# Mutating an antibody against a bacterial cold shock protein

The target was a bacterial cold shock protein of the CspA family, whose members are small β-barrels that bind single-stranded nucleic acids. The site spanned a strand surface bearing aromatic side chains, a short helix and lysine-rich loops.

Target sequence: MQTGVVKFFNESKGYGFIVEDDSNRDIFVHITGLNGATIREKDRVQFEVVEGKKGLNAVKVKKLDADY

Starting antibody Fv: VH: EVQLVESGGGLVQPGGSLRLSCAASGFTFSDFDMNWVRQAPGKGLEWVGEIRSKYLRGTTHYAESVKGRFTISRDDSKNSLYLQMNSLKTEDTAVYYCARLYVPQRLNLDDEEEAAPWGQGTTVTVSS VL: DIVMTQTPLSLSVTPGQPASISCKSSQSLNEKYLGAYLNWVLQKPGQSPQRLIYEASNRASGVPDRFSGSGSGTDFTLKISRVEAEDVGVYYCMQDKDLYTFGQGTKLEIK

Backbone model:
């Protein structure tokens, strides 16, 4: 389970990137990996990383609550 | 095996109506945007319209040439895509294909899903 | 709307020789983080269309290595390194940046 910050999410095309904490790498996310969550730039998220032939994808993305 | 199979084509008079169906199998239909594309006899491909996936609440968009006359719908429980065509014109005579035109960039899909399947087409003839 | 213009509209090629098809868009098809919004589709005689290339240069699954796509911005090219008899058909470029638009098609024949 990883955490990061949404770099952007293009709702029209249904994809975006998350900047993974610690590594600072950009992780591709597709709308199918959001489990119905809505995300936008600067949201903090937790997610799983899966690897396939096209590289790393974020799945099971959950938005993290803002601090009090 | 990924398949798209259109049906419902036929001969119809100008001003008439026709409903086309597309049965999908071999992939998670509800996850993907779906499209209708047509080809008039001896002509090139023309995009007709799209319906977005469940993640985008099934929003539709249409080519200007069919806007107001054609309606796209989907039934994800039946893995089916529909095209309701009203006020048909002779210019609507074509083979109609259902297709998945957009391949999500960087999304890990199996080989058949990545091919962006097209159906075999169904023929609509609008003639007096 | 984004207009797609193909050249040539017809091409006759000796078997084993290369072929090249150009596609130009009225607007840039570039994507900031991914490949360009440009696809190539082949319709063989009597068949439904099939996708060859997506993101300007990525071959769809099952597409032979002799097909390659290149280009960026408004200018794109499909190349076939060695044309075979089975390559006969009509080739379309298609943009998927803003809805969808096809080029006019390029008919490839064997001479």
């Amino acid at each position: 389970m990883q955490t990061g910050v949404v770099k952007f999410f293009n709702e029209s095309k249904g994809y975006g990137f998350i900047v993974e904490d610690d590594s600072n790498r950009d992780i591709f996310v597709h709308i199918t990996g959001l489990n119905g969550a809505t995300i936008r730039e600067k949201d903090r998220v937790q997610f799983e990383v899966v690897e396939g032939k096209k590289g790393l994808n974020a799945v099971k993305v959950k938005k993290l609550d803002a601090d009090y | 095996e990924v398949q798209l199979v259109e049906s419902g084509g036929g001969l119809v008079q100008p001003g008439g109506s026709l409903r086309l169906s597309c049965a999908a199998s071999g992939f998670t239909f509800s996850d993907f945007d779906m499209n209708w594309v047509r080809q008039a006899p001896g002509k090139g491909l023309e995009w007709v319209g799209e319906i977005r996936s469940k993640y985008l609440r099934g929003t539709t968009h249409y080519a200007e040439s069919v806007k107001g006359r054609f309606t796209i719908s989907r039934d994800d429980s039946k893995n089916s895509l529909y095209l309701q065509m009203n006020s048909l014109k002779t210019e609507d005579t074509a083979v109609y294909y259902c297709a998945r035109l957009y391949v999500p960039q960087r999304l890990n899909l199996d080989d058949e899903e990545e091919a962006a399947p097209w159906g075999q087409g169904t023929t609509v003839t609008v003639s007096s | 709307d984004i207009v797609m213009t193909q050249t040539p509209l017809s091409l006759s090629v000796t078997p084993g020789q290369p072929a090249s098809i150009s596609c130009k868009s009225s607007q840039s098809l570039n994507e900031k983080y991914l490949g360009a919004y440009l696809n190539w589709v082949l319709q063989k005689p009597g068949q439904s269309p099939q996708r060859l290339i997506y993101e300007a240069s990525n071959r769809a699954s099952g597409v032979p290595d002799r097909f390659s796509g290149s280009g960026s911005g408004t200018d794109f090219t499909l190349k076939i390194s060695r044309v075979e008899a089975e390559d006969v058909g009509v080739y379309y470029c298609m943009q998927d940046k803003d809805l969808y638009t096809f080029g006019q098609g390029t008919k490839l024949e064997i001479k």

Antibody residues carry H: or L: for the heavy or light chain and are numbered sequentially along each, while residues without a prefix belong to the target. All structures and binding effects described here were computed, not measured.

## Trial 1: H:Y55T + H:N108D + H:D111P

In the starting design, H:Tyr55 lay against Ile31 and Thr32. In CDR-H3, H:Asn108 hydrogen-bonded to Asn57 and the Lys54 and Gly55 backbone, and H:Asp111 formed a salt bridge with Lys53. The predicted effect was unfavorable for binding, so the starting design remained the current lead.

H:Thr55 reached only Ile31, H:Asp108 traded its hydrogen bonds for one to the Lys53 backbone, and proline gave up the salt bridge. Disrupting this polar network probably contributed.

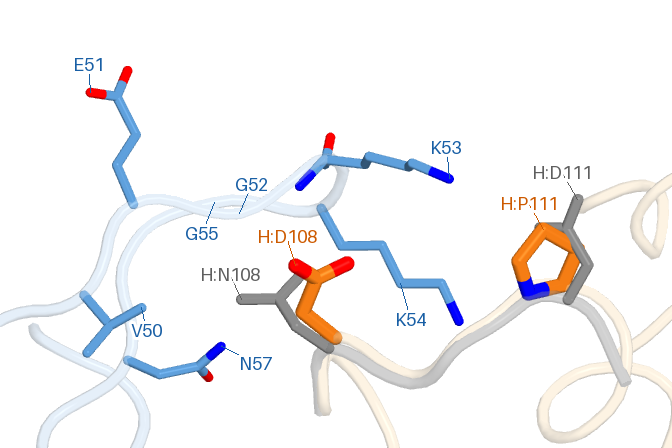
H:N108D and H:D111P beside Lys53, Lys54 and Asn57, with old side chains gray, new ones orange and target residues blue. Dashes in these pictures mark polar contacts in a single prediction; some don't hold up in repeat predictions, and the text doesn't count them.

## Trial 2: H:Y55L + H:E114W

H:Tyr55 rested on the short helix, and H:Glu114 paired with Lys54. According to the structural model, the mutations left binding about unchanged, and they were not kept.

Leucine still covered Ile31 and Thr32, while H:Trp114 found no lasting contact. Neither the tyrosine ring nor this salt bridge appeared essential.

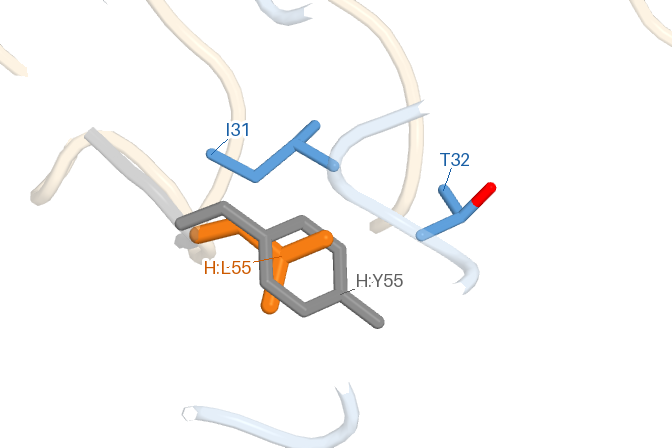
H:Y55L beside Ile31 and Thr32.

## Trial 3: H:Y55F + L:Y37N

This trial removed the hydroxyl of H:Tyr55 at the helix and replaced L:Tyr37, which leaned on Lys13. The antibody was predicted to hold the target about as tightly as the current lead, which stayed in place.

Phenylalanine preserved the helix contacts. Lys13 gained a hydrogen bond with L:Asn37 and a salt bridge with L:Asp96, perhaps offsetting the lost ring.

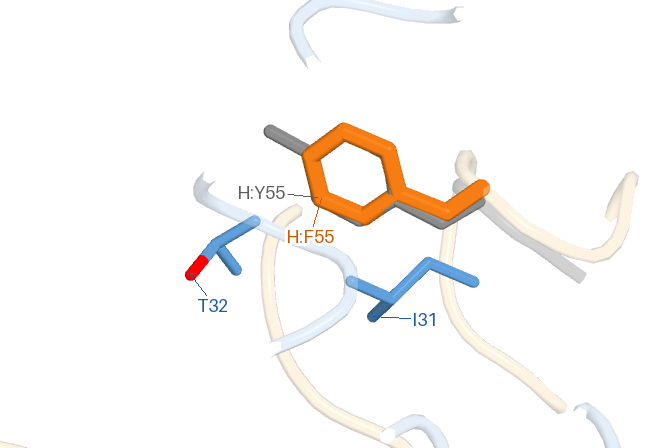
H:Y55F beside Ile31 and Thr32.

## Trial 4: H:Y102F + L:Y37M

H:Tyr102 and L:Tyr37 both touched Lys13. The computed effect was roughly neutral for binding, and neither mutation was carried forward.

H:Phe102 maintained its contact, suggesting that the hydroxyl mattered little. L:Met37 only grazed Lys13, though a new hydrogen bond between L:Glu31 and Asn10 may have compensated.

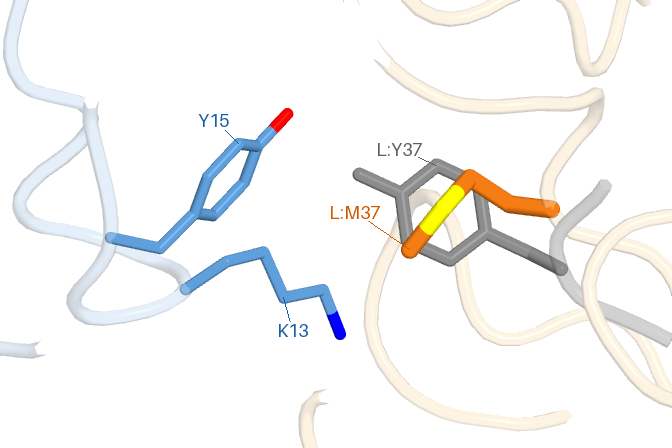
L:Y37M near Lys13 and Tyr15.

## Trial 5: H:L107W + L:E31S + L:A60D

H:Leu107 touched His30, L:Glu31 hydrogen-bonded to Tyr15, and L:Ala60 had no stable target contact. In the model, these mutations increased binding, and the variant became the current lead.

H:Trp107 spread across Phe28, His30 and Thr32, and H:Pro104 now met Tyr15. L:Ser31 hardly reached Tyr15, and L:Asp60 stayed uninvolved. The broad indole ring, well suited to an aromatic surface, was a plausible contributor, although it was not tested alone.

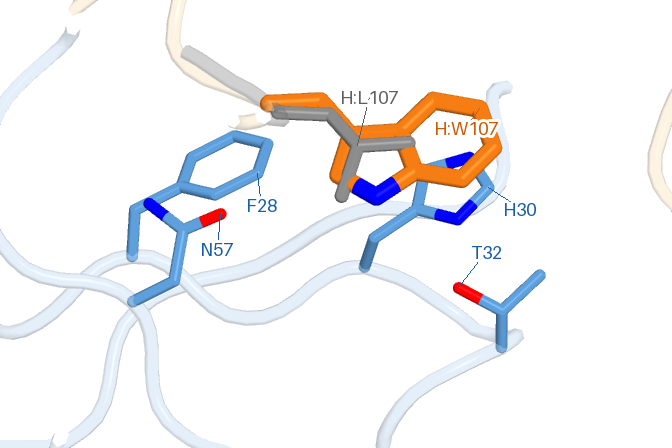
H:L107W beside Phe28, His30 and Thr32.

## Trial 6: H:R106F + L:L34H

H:Arg106 lay on Phe28 and hydrogen-bonded to the Lys54 backbone and, through its own backbone, to Asn57. L:Leu34 touched Tyr15 and Phe17. After the mutations, the antibody was predicted to hold on far more loosely, and the pair was discarded.

The complex could not be modelled reliably, so no contacts were available to explain the loss.

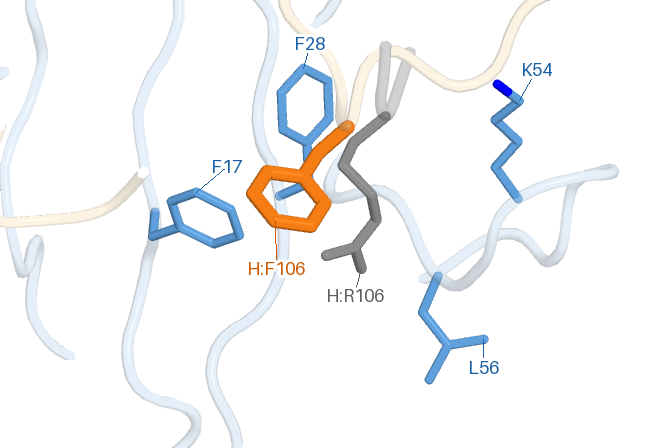
H:R106F with Phe17, Phe28 and Lys54.

## Trial 7: H:R106S + H:L109R

H:Arg106 linked Phe28 with the Lys54 loop, whereas H:Leu109 only brushed Lys53. The predicted effect was unfavorable, leaving the current lead unchanged.

H:Ser106 touched Lys54 but not Phe28, and H:Arg109 skimmed Val50 and Gly52. H:Trp107 left His30 and Thr32 for Gly55 and Asn57, suggesting that its placement depended on its neighbors.

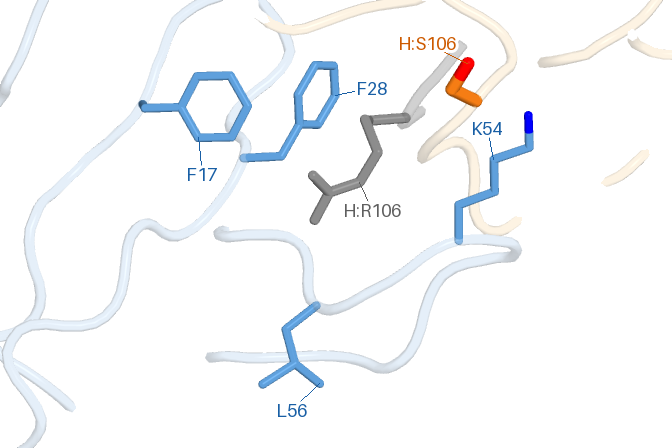
H:R106S near Phe17, Phe28 and Lys54.

## Trial 8: H:Y102K + H:W107F

H:Tyr102 sat against Lys13, and H:Trp107 covered Phe28, His30 and Thr32. According to the model, the mutations greatly decreased binding, and both were dropped.

No dependable binding arrangement emerged. Charge repulsion near Lys13 and a smaller ring at H:107 were possible causes, but neither could be checked against contacts.

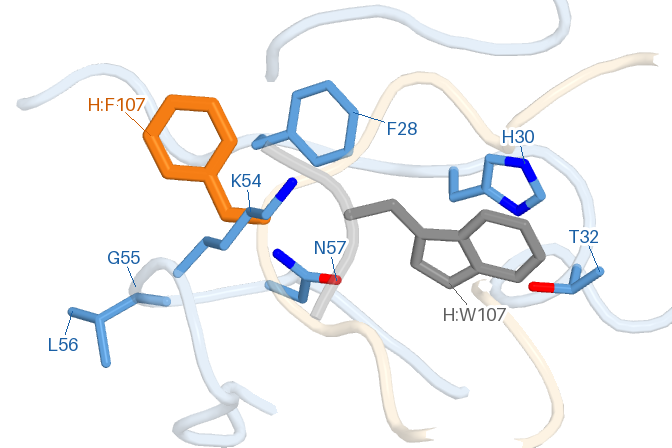
H:W107F with Phe28, His30 and Thr32.

## Trial 9: H:R52N + L:L34P

H:Arg52 hydrogen-bonded to the Ser12 backbone, while L:Leu34 rested on Tyr15 and Phe17. The mutant was predicted to grip far more loosely than the current lead and was set aside.

H:Asn52 scarcely reached Ser12, and L:Pro34 lost steady contact. H:Asp31 and H:Asn108 lost contacts too. Asparagine was probably too short, and proline, which restricts the backbone, may have distorted CDR-L1.

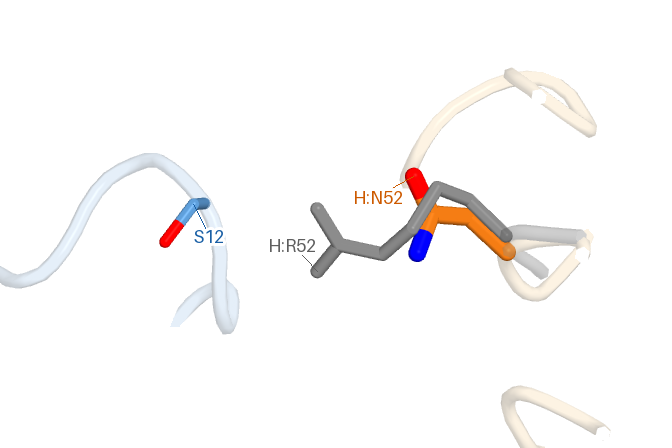
H:R52N near Ser12, with the old antibody laid onto the new pose.

## Trial 10: H:W107L + L:S31E

These reversions replaced H:Trp107, on Phe28, His30 and Thr32, and L:Ser31, at the edge of Tyr15. Their computed effect was unfavorable, so the current lead stood.

L:Glu31 recovered its hydrogen bond to Tyr15, but H:Leu107 touched only His30, and H:Pro104 lost Tyr15 and Phe28. Because L:Asp60 remained, the gain in trial 5 evidently required at least one of the other two mutations.

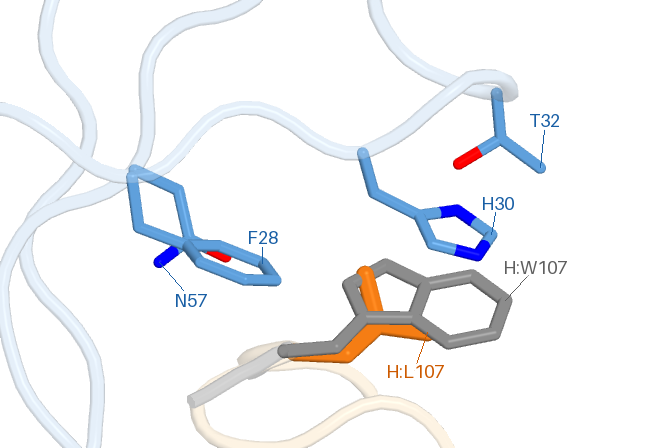
H:W107L beside Phe28, His30 and Thr32.

## Trial 11: H:R106W + H:E114L

H:Arg106 contacted Phe28, Lys54 and Asn57, and H:Glu114 formed a salt bridge with Lys54. The model indicated increased binding, and both mutations entered the current lead.

H:Trp106 lay against Phe28, Lys54 and Gly55 and kept the backbone bond to Asn57, while H:Trp107 gained a hydrogen bond to Thr32. The salt bridge disappeared, as did the bonds from H:Asn108 to Lys54 and Gly55. Broader packing may have outweighed these polar interactions, which compete with water.

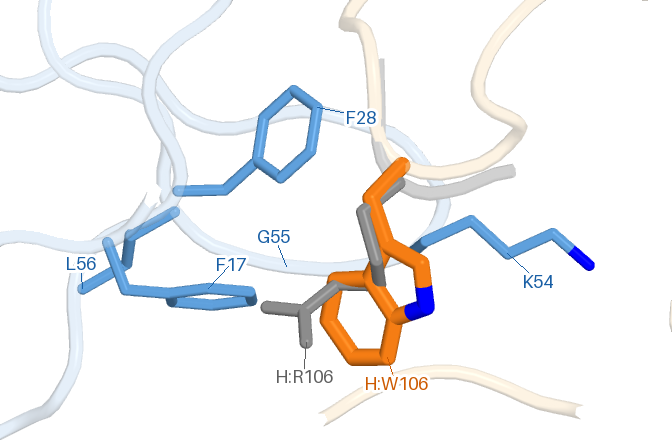
H:R106W beside Phe28, Lys54 and Gly55.

## Trial 12: H:Y102W + L:Y37W

Both tyrosines touched Lys13, and L:Tyr37 by now also hydrogen-bonded to Tyr15. After the mutations, the antibody was predicted to hold the target more tightly, and it became the current lead.

Each tryptophan contacted both Lys13 and Tyr15, and L:Tyr33 reached Asp26, although some contacts elsewhere lapsed. The larger rings probably gave better cover to the lysine's hydrocarbon stem and the nearby aromatic ring.

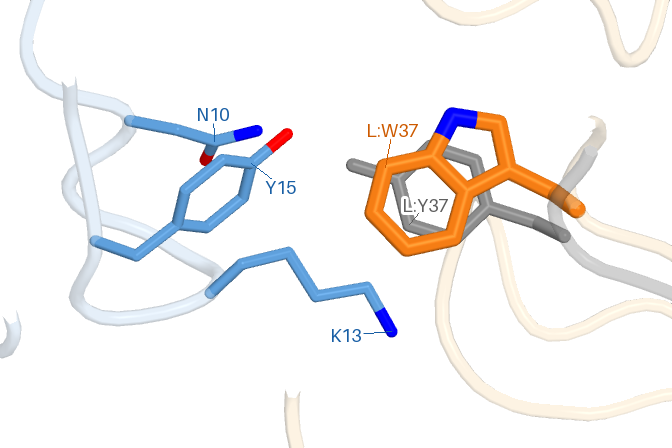
L:Y37W beside Asn10, Lys13 and Tyr15.

## Trial 13: H:W106Q + H:W107T

H:Trp106 now covered Phe17, Phe28, Lys54 and Gly55, alongside H:Trp107 on Phe28, His30 and Thr32. The predicted effect was strongly unfavorable, and the tryptophans were retained.

H:Gln106 kept only Phe28 and the backbone bond to Asn57, and H:Thr107 touched only His30. Smaller polar side chains apparently left too much of the aromatic face uncovered.

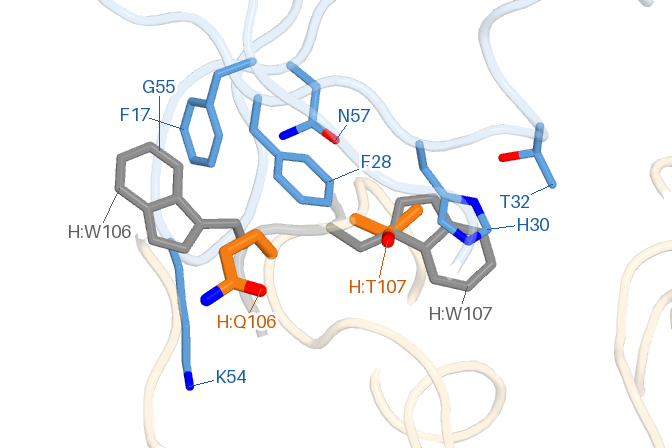
H:W106Q and H:W107T near Phe17, Phe28, His30 and Thr32.

## Trial 14: H:W106R + H:W107L

The same tryptophans, which shared Phe28, were returned to their starting identities. According to the model, this decreased binding, so the current lead was kept.

H:Arg106 touched only Phe28 and H:Leu107 only His30, while H:Asn108 lost Val50 and Asn57. The tryptophan pair may therefore have helped seat the adjoining loop as well as covering the target.

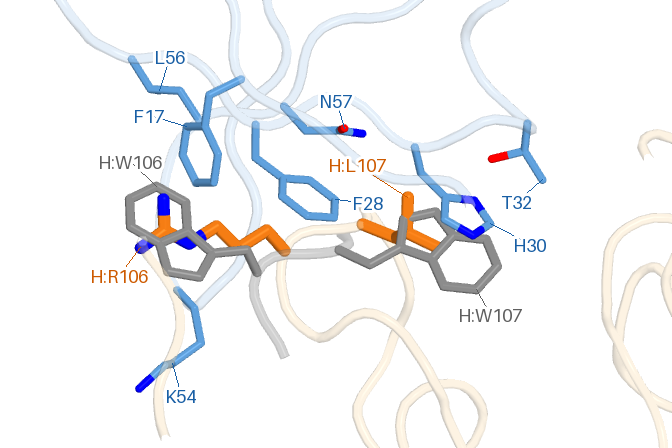
H:W106R and H:W107L near Phe17, Phe28, His30 and Asn57.

## Trial 15: H:R52Q + H:W107F + L:W37Y

H:Arg52 bonded to the Ser12 backbone, H:Trp107 stretched from Phe28 to Thr32, and L:Trp37 lay on Lys13 and Tyr15. The mutant was predicted to hold on far more loosely and was not adopted.

H:Gln52 preserved the Ser12 bond. H:Phe107 gained a backbone bond to Asn57 but lost Thr32, and L:Tyr37 retained only a hydrogen bond to Tyr15. Reduced ring coverage was a likely factor, though the contacts did not fully explain so large a drop.

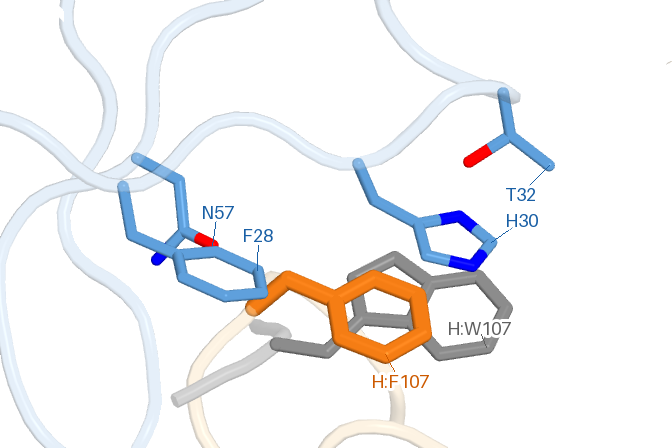
H:W107F beside Phe28, His30, Thr32 and Asn57.

## Trial 16: H:R52K + H:Y55H

In CDR-H2, H:Arg52 reached the Ser12 backbone and H:Tyr55 rested on Ile31 and Thr32. The computed effect was favorable for binding, and the pair joined the current lead.

Lysine and histidine reproduced those contacts, while H:Leu56 gained Gly14 and H:Asn108 lost Gly52. The loop may have settled more comfortably, but the contacts offered no clear explanation.

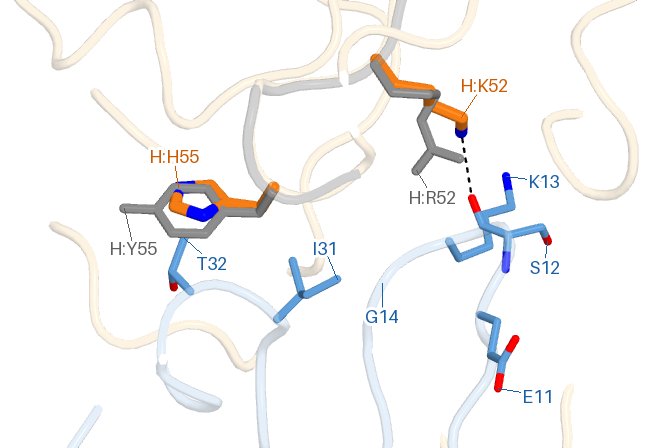
H:R52K and H:Y55H near Ser12, Gly14, Ile31 and Thr32.

## Trial 17: H:L56K + L:L34Y + L:N58E

H:Leu56 touched Gly14 and Ile31, L:Leu34 touched Tyr15, and L:Asn58 just brushed Lys54. In the model, the mutations decreased binding, and none was kept.

H:Lys56 retained Ile31 and bonded to the Ser12 and Lys13 backbone. L:Tyr34 stayed on Tyr15, L:Glu58 made no lasting contact, and L:Glu55 gained a salt bridge with Lys54. The added polar contacts perhaps failed to repay the cost of stripping water from charged groups.

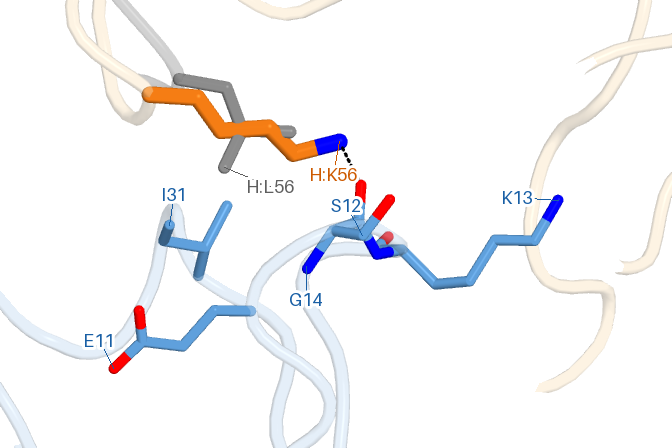
H:L56K near Ser12, Lys13, Gly14 and Ile31.

## The final design

The best design came from trial 16 and carried H:R52K + H:Y55H + H:Y102W + H:R106W + H:L107W + H:E114L + L:E31S + L:Y37W + L:A60D. It was predicted to bind far better than the start, with a confidently modelled interface.

Final sequence: VH: EVQLVESGGGLVQPGGSLRLSCAASGFTFSDFDMNWVRQAPGKGLEWVGEIKSKHLRGTTHYAESVKGRFTISRDDSKNSLYLQMNSLKTEDTAVYYCARLWVPQWWNLDDEELAAPWGQGTTVTVSS VL: DIVMTQTPLSLSVTPGQPASISCKSSQSLNSKYLGAWLNWVLQKPGQSPQRLIYEASNRDSGVPDRFSGSGSGTDFTLKISRVEAEDVGVYYCMQDKDLYTFGQGTKLEIK

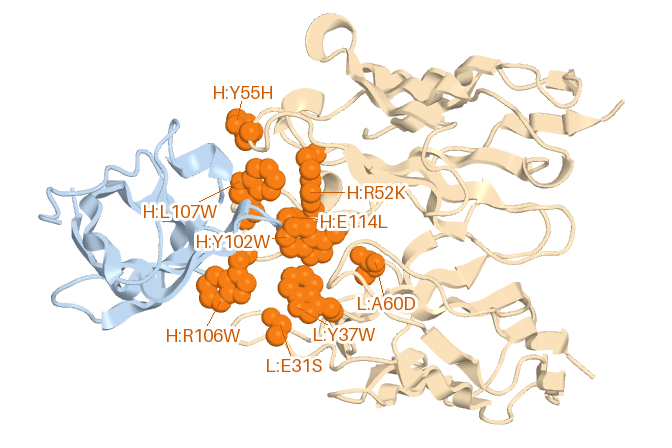
The final complex, with the target pale blue, the antibody pale orange and side chains that differ from the start as orange spheres.

## What this target wants from a binder

The predictions favored broad aromatic coverage: tryptophans at H:106 and H:107 over Phe17, Phe28, His30 and Thr32, and at H:102 and L:37 against Lys13 and Tyr15. L:Tyr33 and L:Leu34 extended that coverage. Because mutations came in groups, the evidence supported combinations more firmly than single residues.

Around this core, the favored design had backbone hydrogen bonds from H:106 and H:108 to Asn57, an aspartate at H:111 paired with Lys53, and a long hydrogen-bond donor at H:52 reaching Ser12. At H:55, leucine and several rings covered the helix, with histidine favored alongside H:Lys52. The salt bridge from H:114 appeared dispensable.

The predictions argued against combinations that shrank the core tryptophans, put proline or histidine at L:34, placed lysine at H:56 or H:102, or disturbed H:Asn108 and H:Asp111. Extra hydrogen bonds and salt bridges were a less reliable guide to predicted binding than close coverage of the aromatic face.